Side-chain swaps in a minibinder against a DUF397 domain-containing protein

The starting design is a helical minibinder of 68 residues that rests its first two helices against the target, a DUF397 domain-containing protein from Pseudonocardiaceae. All structures and binding outcomes here are computed, not measured.

Target sequence: MKTAASSPKPTTGWFKSSFSNPSQACVEIRFEDGLVQVRDSKDRGEGPVIDVPGREWQTVLAEVAGLVPGGTNRAIRIVLHADGGAEFQPLPARSLALSYTAAEWDAFVAGVRAGEFDLPHSARPAA

Starting design: QYYTLAERERRLQEIFLELLPRVSDEFRDDFLRLYLQAVRAAEKLPSEEMEEYFRERKRQFEEFVRNQ

Structure prediction before any mutation:
Amino acid sequence: MKTAASSPKPTTGWFKSSFSNPSQACVEIRFEDGLVQVRDSKDRGEGPVIDVPGREWQTVLAEVAGLVPGGTNRAIRIVLHADGGAEFQPLPARSLALSYTAAEWDAFVAGVRAGEFDLPHSARPAA
Amino acid sequence: QYYTLAERERRLQEIFLELLPRVSDEFRDDFLRLYLQAVRAAEKLPSEEMEEYFRERKRQFEEFVRNQ
Repeated sequence: MKTAASSPKPTTGWFKSSFSNPSQACVEIRFEDGLVQVRDSKDRGEGPVIDVPGREWQTVLAEVAGLVPGGTNRAIRIVLHADGGAEFQPLPARSLALSYTAAEWDAFVAGVRAGEFDLPHSARPAA
Repeated sequence: QYYTLAERERRLQEIFLELLPRVSDEFRDDFLRLYLQAVRAAEKLPSEEMEEYFRERKRQFEEFVRNQ
């Protein structure tokens, strides 16, 4: 049984699921001043970045985990493929997509279900 | 009555989706946090407690909607 310690994540860096293979491309996430940024590690920051408003992030996570129907979040269109892969497309969609293999997606979902990508309370805008 | 994890999730999702349209955009993230906490907590309960748990969560979610 794997146990993830509840440690603060670096506030300035990109991170990925602890379930990801270190040698493979993956979903990378960064928390940035009221936004959550999503990218594909394959591009090393040279490719597209999708910005998700922090207020939508918990809905995105619930949708990734299969706990709400597709289309419930208002920030990212999530397209699930029959082979187990997925795409992220920002809303409103243009021609941008982040594509992930089944292995990359499974690792991300496992991290989401483990709570690894939840917004920390200290990272949320103050009310 | 025996409740698999999938059935627990399905039952909580039904409650959540019924109420979600009544939650304003401002409080939607907090409602999602409440829902996710409810799903995670449900995983550890004995099956015989689950019907009461669903009623309590529905009441909790309704109260959230009223008090937002």

Helix 1 of the binder lies along the target's loop from Leu67 to Pro69. Helix 2 covers the target helix bearing Gln58, Thr59 and Ala62, and forms salt bridges with the target's Arg74, Asp118 and Arg124.

1. Problem: The binder's Glu43, on helix 2, and Met50, on helix 3, have no steady contact with the target. Is E43Q+M50I predicted to give a better, worse or equivalent binder? Solution: A far better one, and both swaps carry forward. Gln43 only grazes target Arg113 and Ile50 makes no lasting contact, so the contacts do not explain the gain, and neither swap can be credited alone.

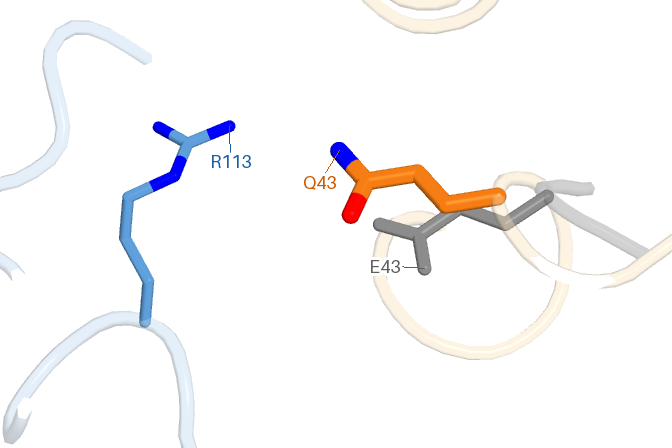
E43Q near target Arg113, with the old side chain in gray, the new one in orange and the target in blue. Dashes in these pictures mark polar contacts in a single prediction; the text follows the consensus of the predictions, so the two can differ.

2. Problem: On helix 2, Asp29 rests against target Arg55 and Gln58 and hydrogen-bonds to the Gln58 backbone. Both it and the binder's Asp30 pair with target Arg124. Does D29W+D30F cost any binding? Solution: Yes, predicted binding falls sharply, and the swaps are dropped. The binder can no longer be placed reliably. Two bulky rings may fit this polar patch poorly, and neither can form a salt bridge.

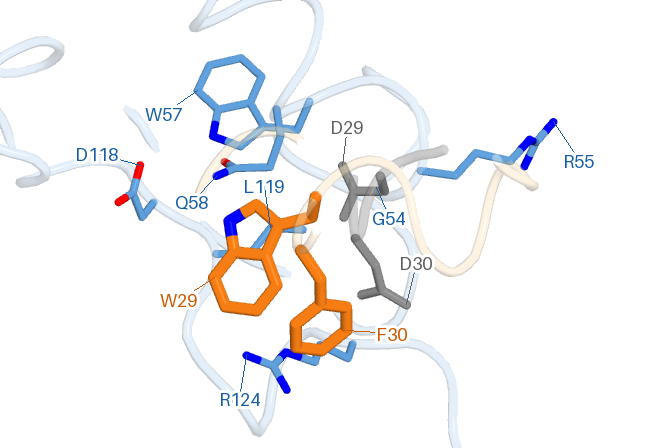
D29W+D30F, with target residues including Arg55, Gln58 and Arg124.

3. Problem: The binder's Asp29, touching target Arg55, Gln58 and Arg124, becomes a neutral amide of similar size. Does D29N leave predicted binding better or worse than in the best design so far? Solution: Better, and the swap is kept. Asn29 gives up the salt bridge but retains the packing and hydrogen-bonds to the backbones of both Gly54 and Gln58 on the target. Its amide can donate hydrogen bonds, which probably suits this backbone better than a carboxylate does.

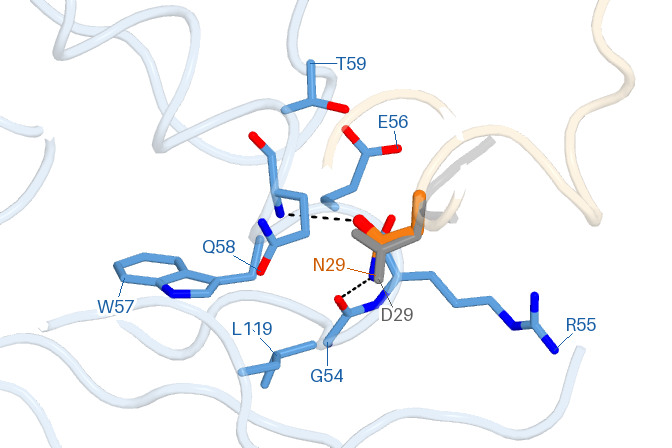
D29N beside the target stretch from Gly54 to Thr59.

4. Problem: Glu9, on helix 1, leans on target Leu67 and forms a salt bridge with target Arg113. Is modelled binding tighter or looser after E9D? Solution: Neither, really, so Glu9 stays. Asp9 makes the same contacts, suggesting that an acid one carbon shorter still reaches far enough.

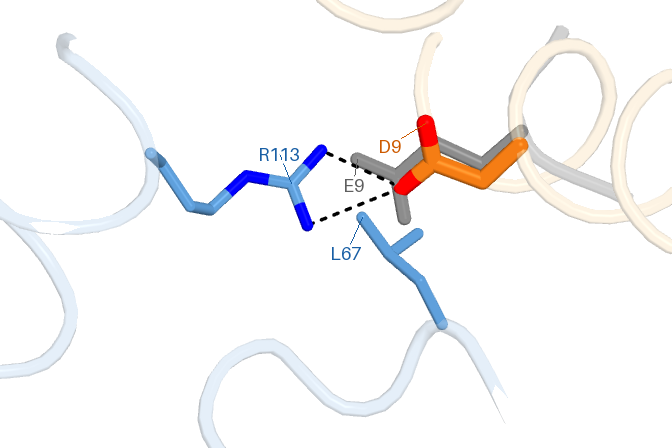
E9D with target Leu67 and Arg113.

5. Problem: Phe16, on helix 1, touches target Val68, while Leu36, on helix 2, touches target Ala62. What happens to binding with F16Y+L36F? Solution: It is predicted to deteriorate, and neither swap is kept. Phe36 adds target Leu61, Ala65, Leu67 and Val112 to its contacts, and the binder's Gln13 and Leu17 gain loop contacts. However, Tyr16 loses its hold, and the binder's Arg40 loses its bonds to target Val112 and Asp118. The added bulk may shift the interface at a cost that outweighs the extra packing.

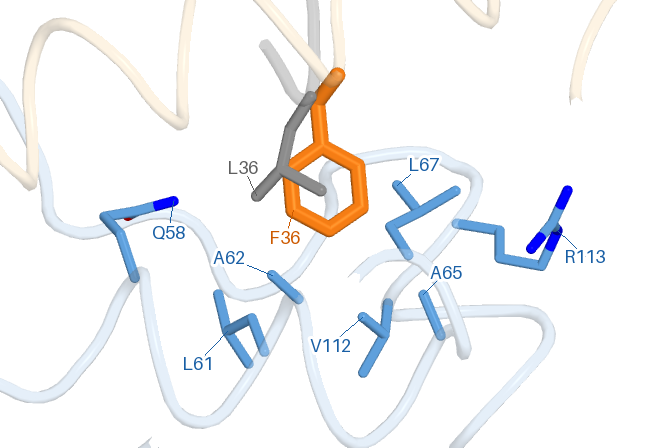
L36F among target residues including Leu61, Ala62, Leu67 and Val112.

6. Problem: The binder's Glu9 meets both Leu67 and Arg113 of the target. Would E9V bind any differently from the best design so far? Solution: Yes, far more weakly in the prediction, so it is set aside. Val9 still touches Leu67 but cannot pair with Arg113. Since aspartate is tolerated here, the negative charge appears to be what matters.

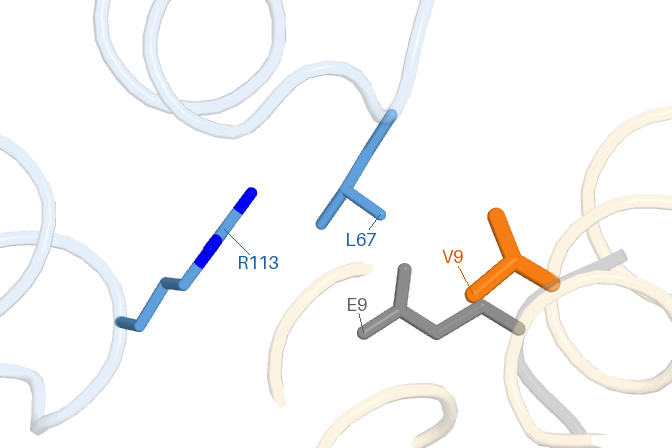
E9V with target Leu67 and Arg113.

7. Problem: On helix 2, Arg33 hydrogen-bonds to the backbone of target Leu119, near the like charge of target Arg124. The binder's Arg40 bonds to the target backbone at Val112 and Arg113 and pairs with Asp118. Is R33Y+R40Y a better, worse or equivalent binder? Solution: It is predicted to be far worse and is discarded. No dependable bound arrangement emerges. Tyrosines probably cannot replace the arginines' charge and hydrogen bonding, though each swap's share is unknown.

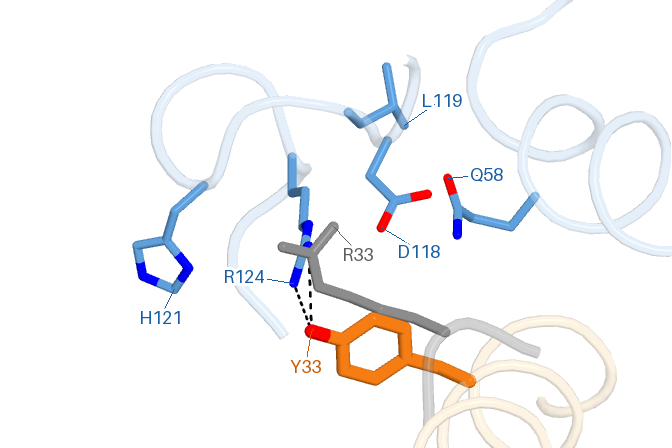
R33Y, with target residues including Leu119, His121 and Arg124.

8. Problem: The binder's Glu9 contacts target Leu67 and Arg113, while its Gln43 has no steady partner. Does E9D+Q43E cost any binding? Solution: No, it gains predicted binding and becomes the best design so far. Asp9 keeps its contacts, and Glu43 now forms its own salt bridge with Arg113. Because E9D alone changes little, the gain likely comes from the two acids sharing that arginine. Context seems to matter, as Glu43 makes no such bridge in the starting design.

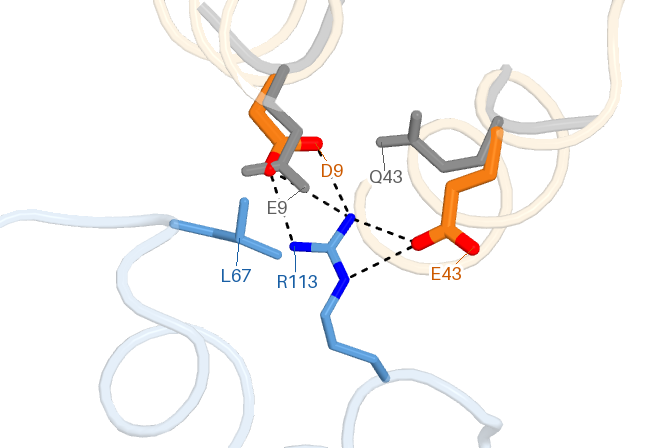
E9D+Q43E with target Leu67 and Arg113.

9. Problem: The binder's Glu43 now pairs with target Arg113. Does E43L leave binding better or worse than in the best design so far? Solution: Much worse, by prediction, so Glu43 stays. Leu43 finds no stable contact. A hydrocarbon side chain presumably offers little to the charged tip of the arginine.

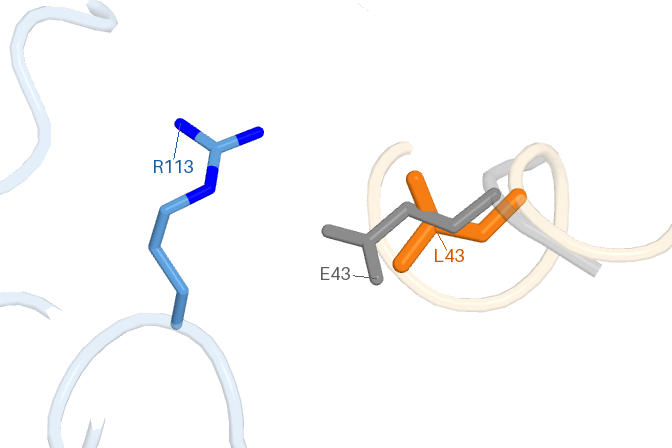
E43L near target Arg113.

10. Problem: The binder's Asp9 touches target Leu67 and Arg113. Tyr35, on helix 2, lies against the same leucine and hydrogen-bonds to its backbone. Is computed binding tighter or looser after D9E+Y35F? Solution: Looser, and the pair is dropped. Glu9 keeps the salt bridge and Phe35 keeps the packing, but the hydrogen bond disappears, and the binder's Arg40 loses packing against target Arg113 and Gly115. The missing hydroxyl is a plausible cause, although the longer acid may contribute.

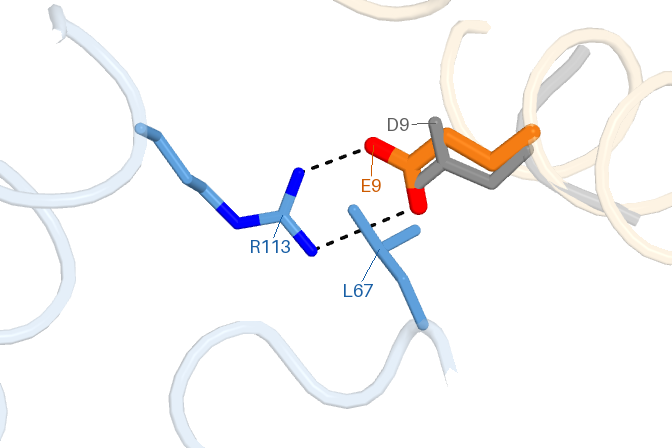
D9E with target Leu67 and Arg113.

11. Problem: The binder's Asp9 and Glu43 share target Arg113, and Asp9 also touches target Leu67. What happens to binding with D9L+E43D? Solution: It is expected to deteriorate greatly, so neither swap is kept. Both salt bridges vanish, with Leu9 just brushing Leu67 and Asp43 lacking a steady partner. The binder's Gln13 and Arg40 also lose some packing. Leucine has no charge to offer, and aspartate is probably too short to reach from position 43.

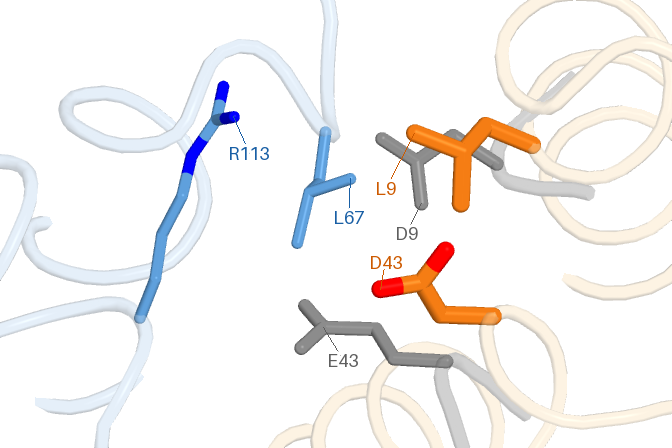
D9L+E43D with target Leu67 and Arg113.

12. Problem: The binder's Asn29 sits against target Arg55 and Gln58 and bonds to the target backbone at Gly54 and Gln58. Would N29D bind any differently from the best design so far? Solution: Yes, more weakly in the model, and Asn29 stays. Asp29 preserves the packing but loses the hydrogen bonds. This mirrors design 3 and supports the idea that the site prefers a neutral donor.

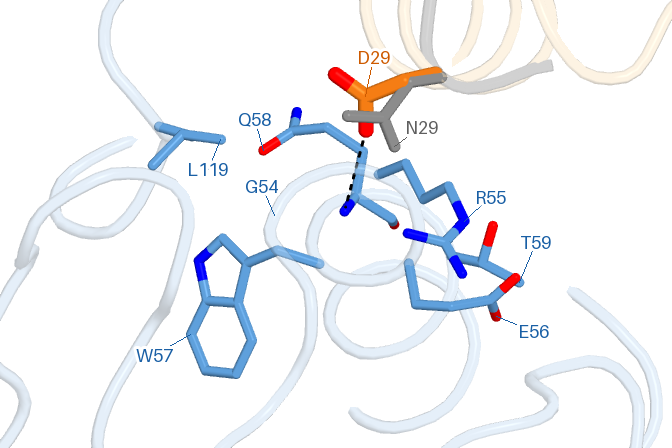
N29D beside the target stretch from Gly54 to Thr59.

13. Problem: The binder's Arg33 bonds to the backbone of target Leu119 and rests on target His121. Its Arg40 engages target Val112, Arg113, Gly115 and Asp118. Is R33Y+R40P a better, worse or equivalent binder? Solution: Far worse in the prediction, and it is set aside. Its placement is too uncertain for contacts to be read. Removing both arginines probably strips away important polar bonds, and proline may also distort helix 2.

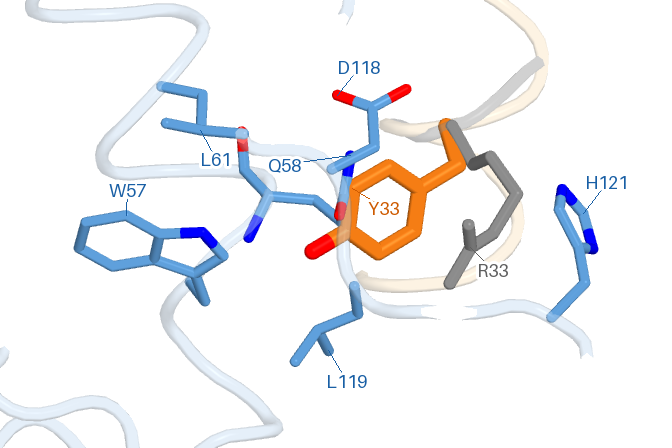
R33Y laid onto the earlier design's pose, with target residues including Gln58, Leu119 and His121.

14. Problem: The binder's Asn29 bonds to the target backbone at Gly54 and Gln58, and Leu32, a turn along helix 2, covers target Gln58 and Thr59. Does N29L+L32Q cost any binding? Solution: Yes, predicted binding drops, and the swaps are not kept. Leu29 touches target Gln58, Leu119 and Pro125, while Gln32 retains its packing and adds a hydrogen bond to Thr59. The binder's Arg40 slips off target Gly115. The new contacts probably fail to repay the loss of Asn29's backbone bonds.

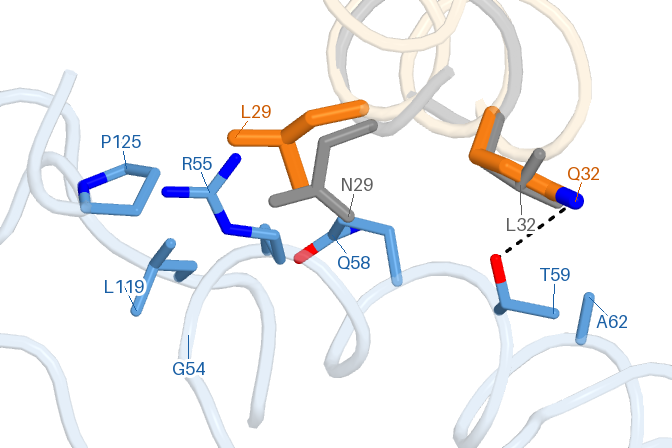
N29L+L32Q, with target residues including Gln58, Thr59, Leu119 and Pro125.

15. Problem: Leu5, on helix 1, only skims target Arg113, while the binder's Arg33 holds target Leu119 and His121. Does L5F+R33G leave predicted binding better or worse than in the best design so far? Solution: Much worse, so both swaps are dropped. Phe5 has no steady contact, Gly33 scarcely reaches target Gln58, and the binder's Arg40 leaves target Gly115. Losing Arg33 seems the likelier cause, especially as glycine tends to weaken helices, but the swaps are not tested separately.

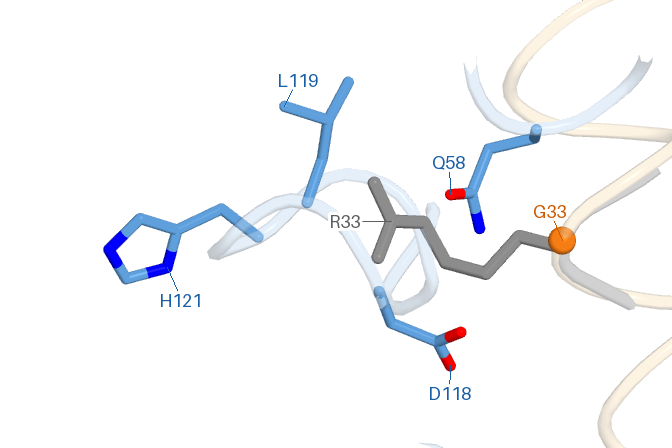
R33G with target Gln58, Asp118, Leu119 and His121.

16. Problem: The binder's Leu32 lies over target Gln58 and Thr59. Is predicted binding tighter or looser after L32A? Solution: Neither, really, and Leu32 stays. Ala32 touches the same residues, while the binder's Arg28 gains packing against target Arg74 and its Asn29 adds a bond to the backbone of target Trp57. Small adjustments nearby may make up for the lost bulk.

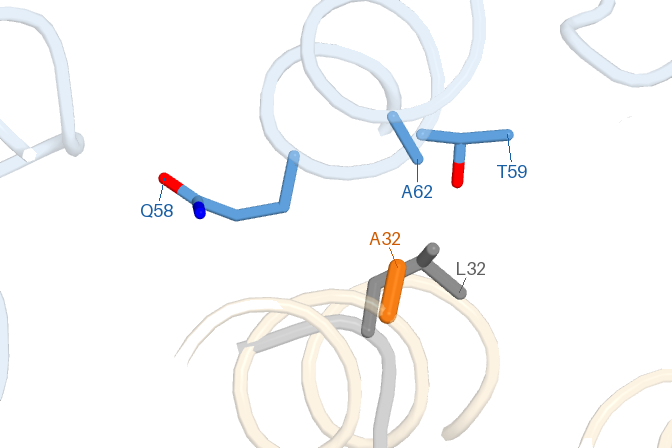
L32A with target Gln58, Thr59 and Ala62.

17. Problem: Arg28, on helix 2, hydrogen-bonds to the backbone of target Thr72 and sits near the positive charge of target Arg74. What happens to binding with R28T? Solution: It is predicted to weaken, so Arg28 is retained. Thr28 makes only a glancing contact with target Thr59. Reaching the Thr72 backbone appears to be worth more than relief from charge repulsion.

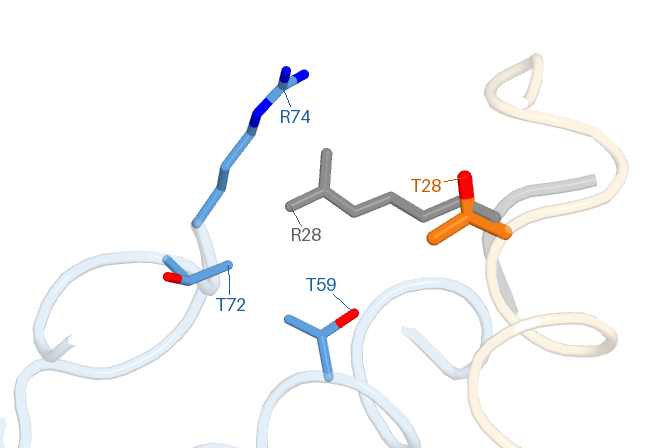
R28T with target Thr59, Thr72 and Arg74.

18. Problem: The binder's Phe16 rests on target Val68, and its Leu32 on target Gln58 and Thr59. Would F16M+L32S bind any differently from the best design so far? Solution: No, predicted binding is essentially level, and the swaps are not adopted. Both new residues preserve the packing, and Ser32 hydrogen-bonds to Thr59. The binder's Arg28 and Asn29 gain the same contacts as in design 16. Methionine seems an adequate hydrophobic substitute, and position 32 again accepts a small residue.

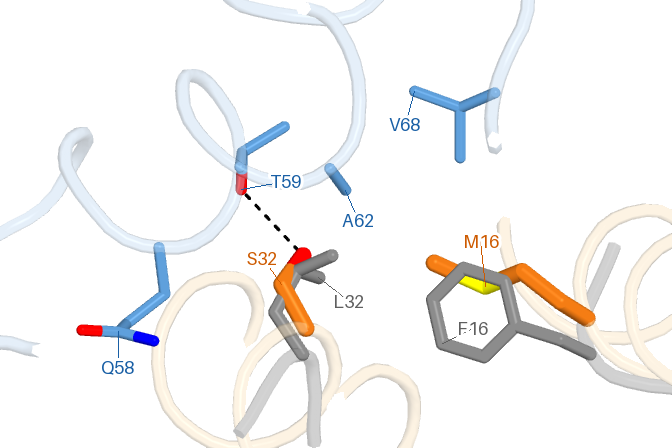
F16M+L32S with target Gln58, Thr59, Ala62 and Val68.

The best design overall is design 8, which has a confidently modelled interface and is predicted to bind far better than the start. It carries E9D+D29N+M50I, with position 43 back at its original glutamate.

Final design: QYYTLAERDRRLQEIFLELLPRVSDEFRNDFLRLYLQAVRAAEKLPSEEIEEYFRERKRQFEEFVRNQ

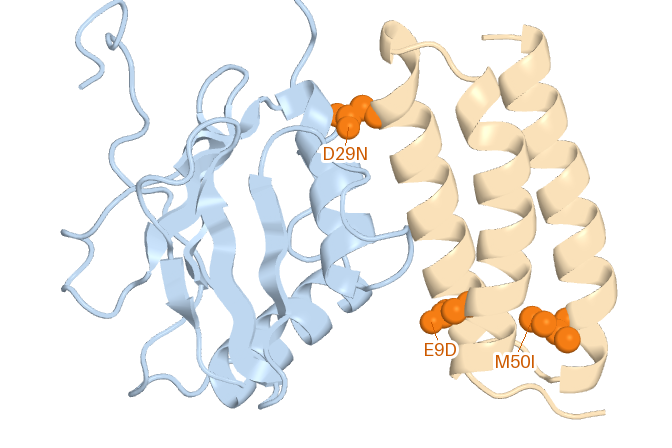
The whole final complex, with the target in pale blue, the binder in pale orange and the side chains that differ from the start as orange spheres.

The predictions favor a binder that meets target Arg113 with two acids, best as Asp9 and Glu43. They also favor hydrogen-bond donors facing the target's backbone: binder Asn29 toward Gly54 and Gln58, Arg28 toward Thr72, and, judging from combined swaps, Arg33 toward Leu119, Tyr35 toward Leu67, and Arg40 toward Val112 and Arg113, with its salt bridge to target Asp118.

Hydrophobic binder residues at 16, 17, 36 and 39 cover target Ala62 and the Leu67 loop. Binder position 32 tolerates small side chains, and Ile50 is retained although its role is unexplained. The predictions argue against hydrophobic replacements at 9 and 43, an acid at 29, bulky rings at 29 and 30 together, enlarging 16 and 36 together, and removing the interface arginines of helix 2.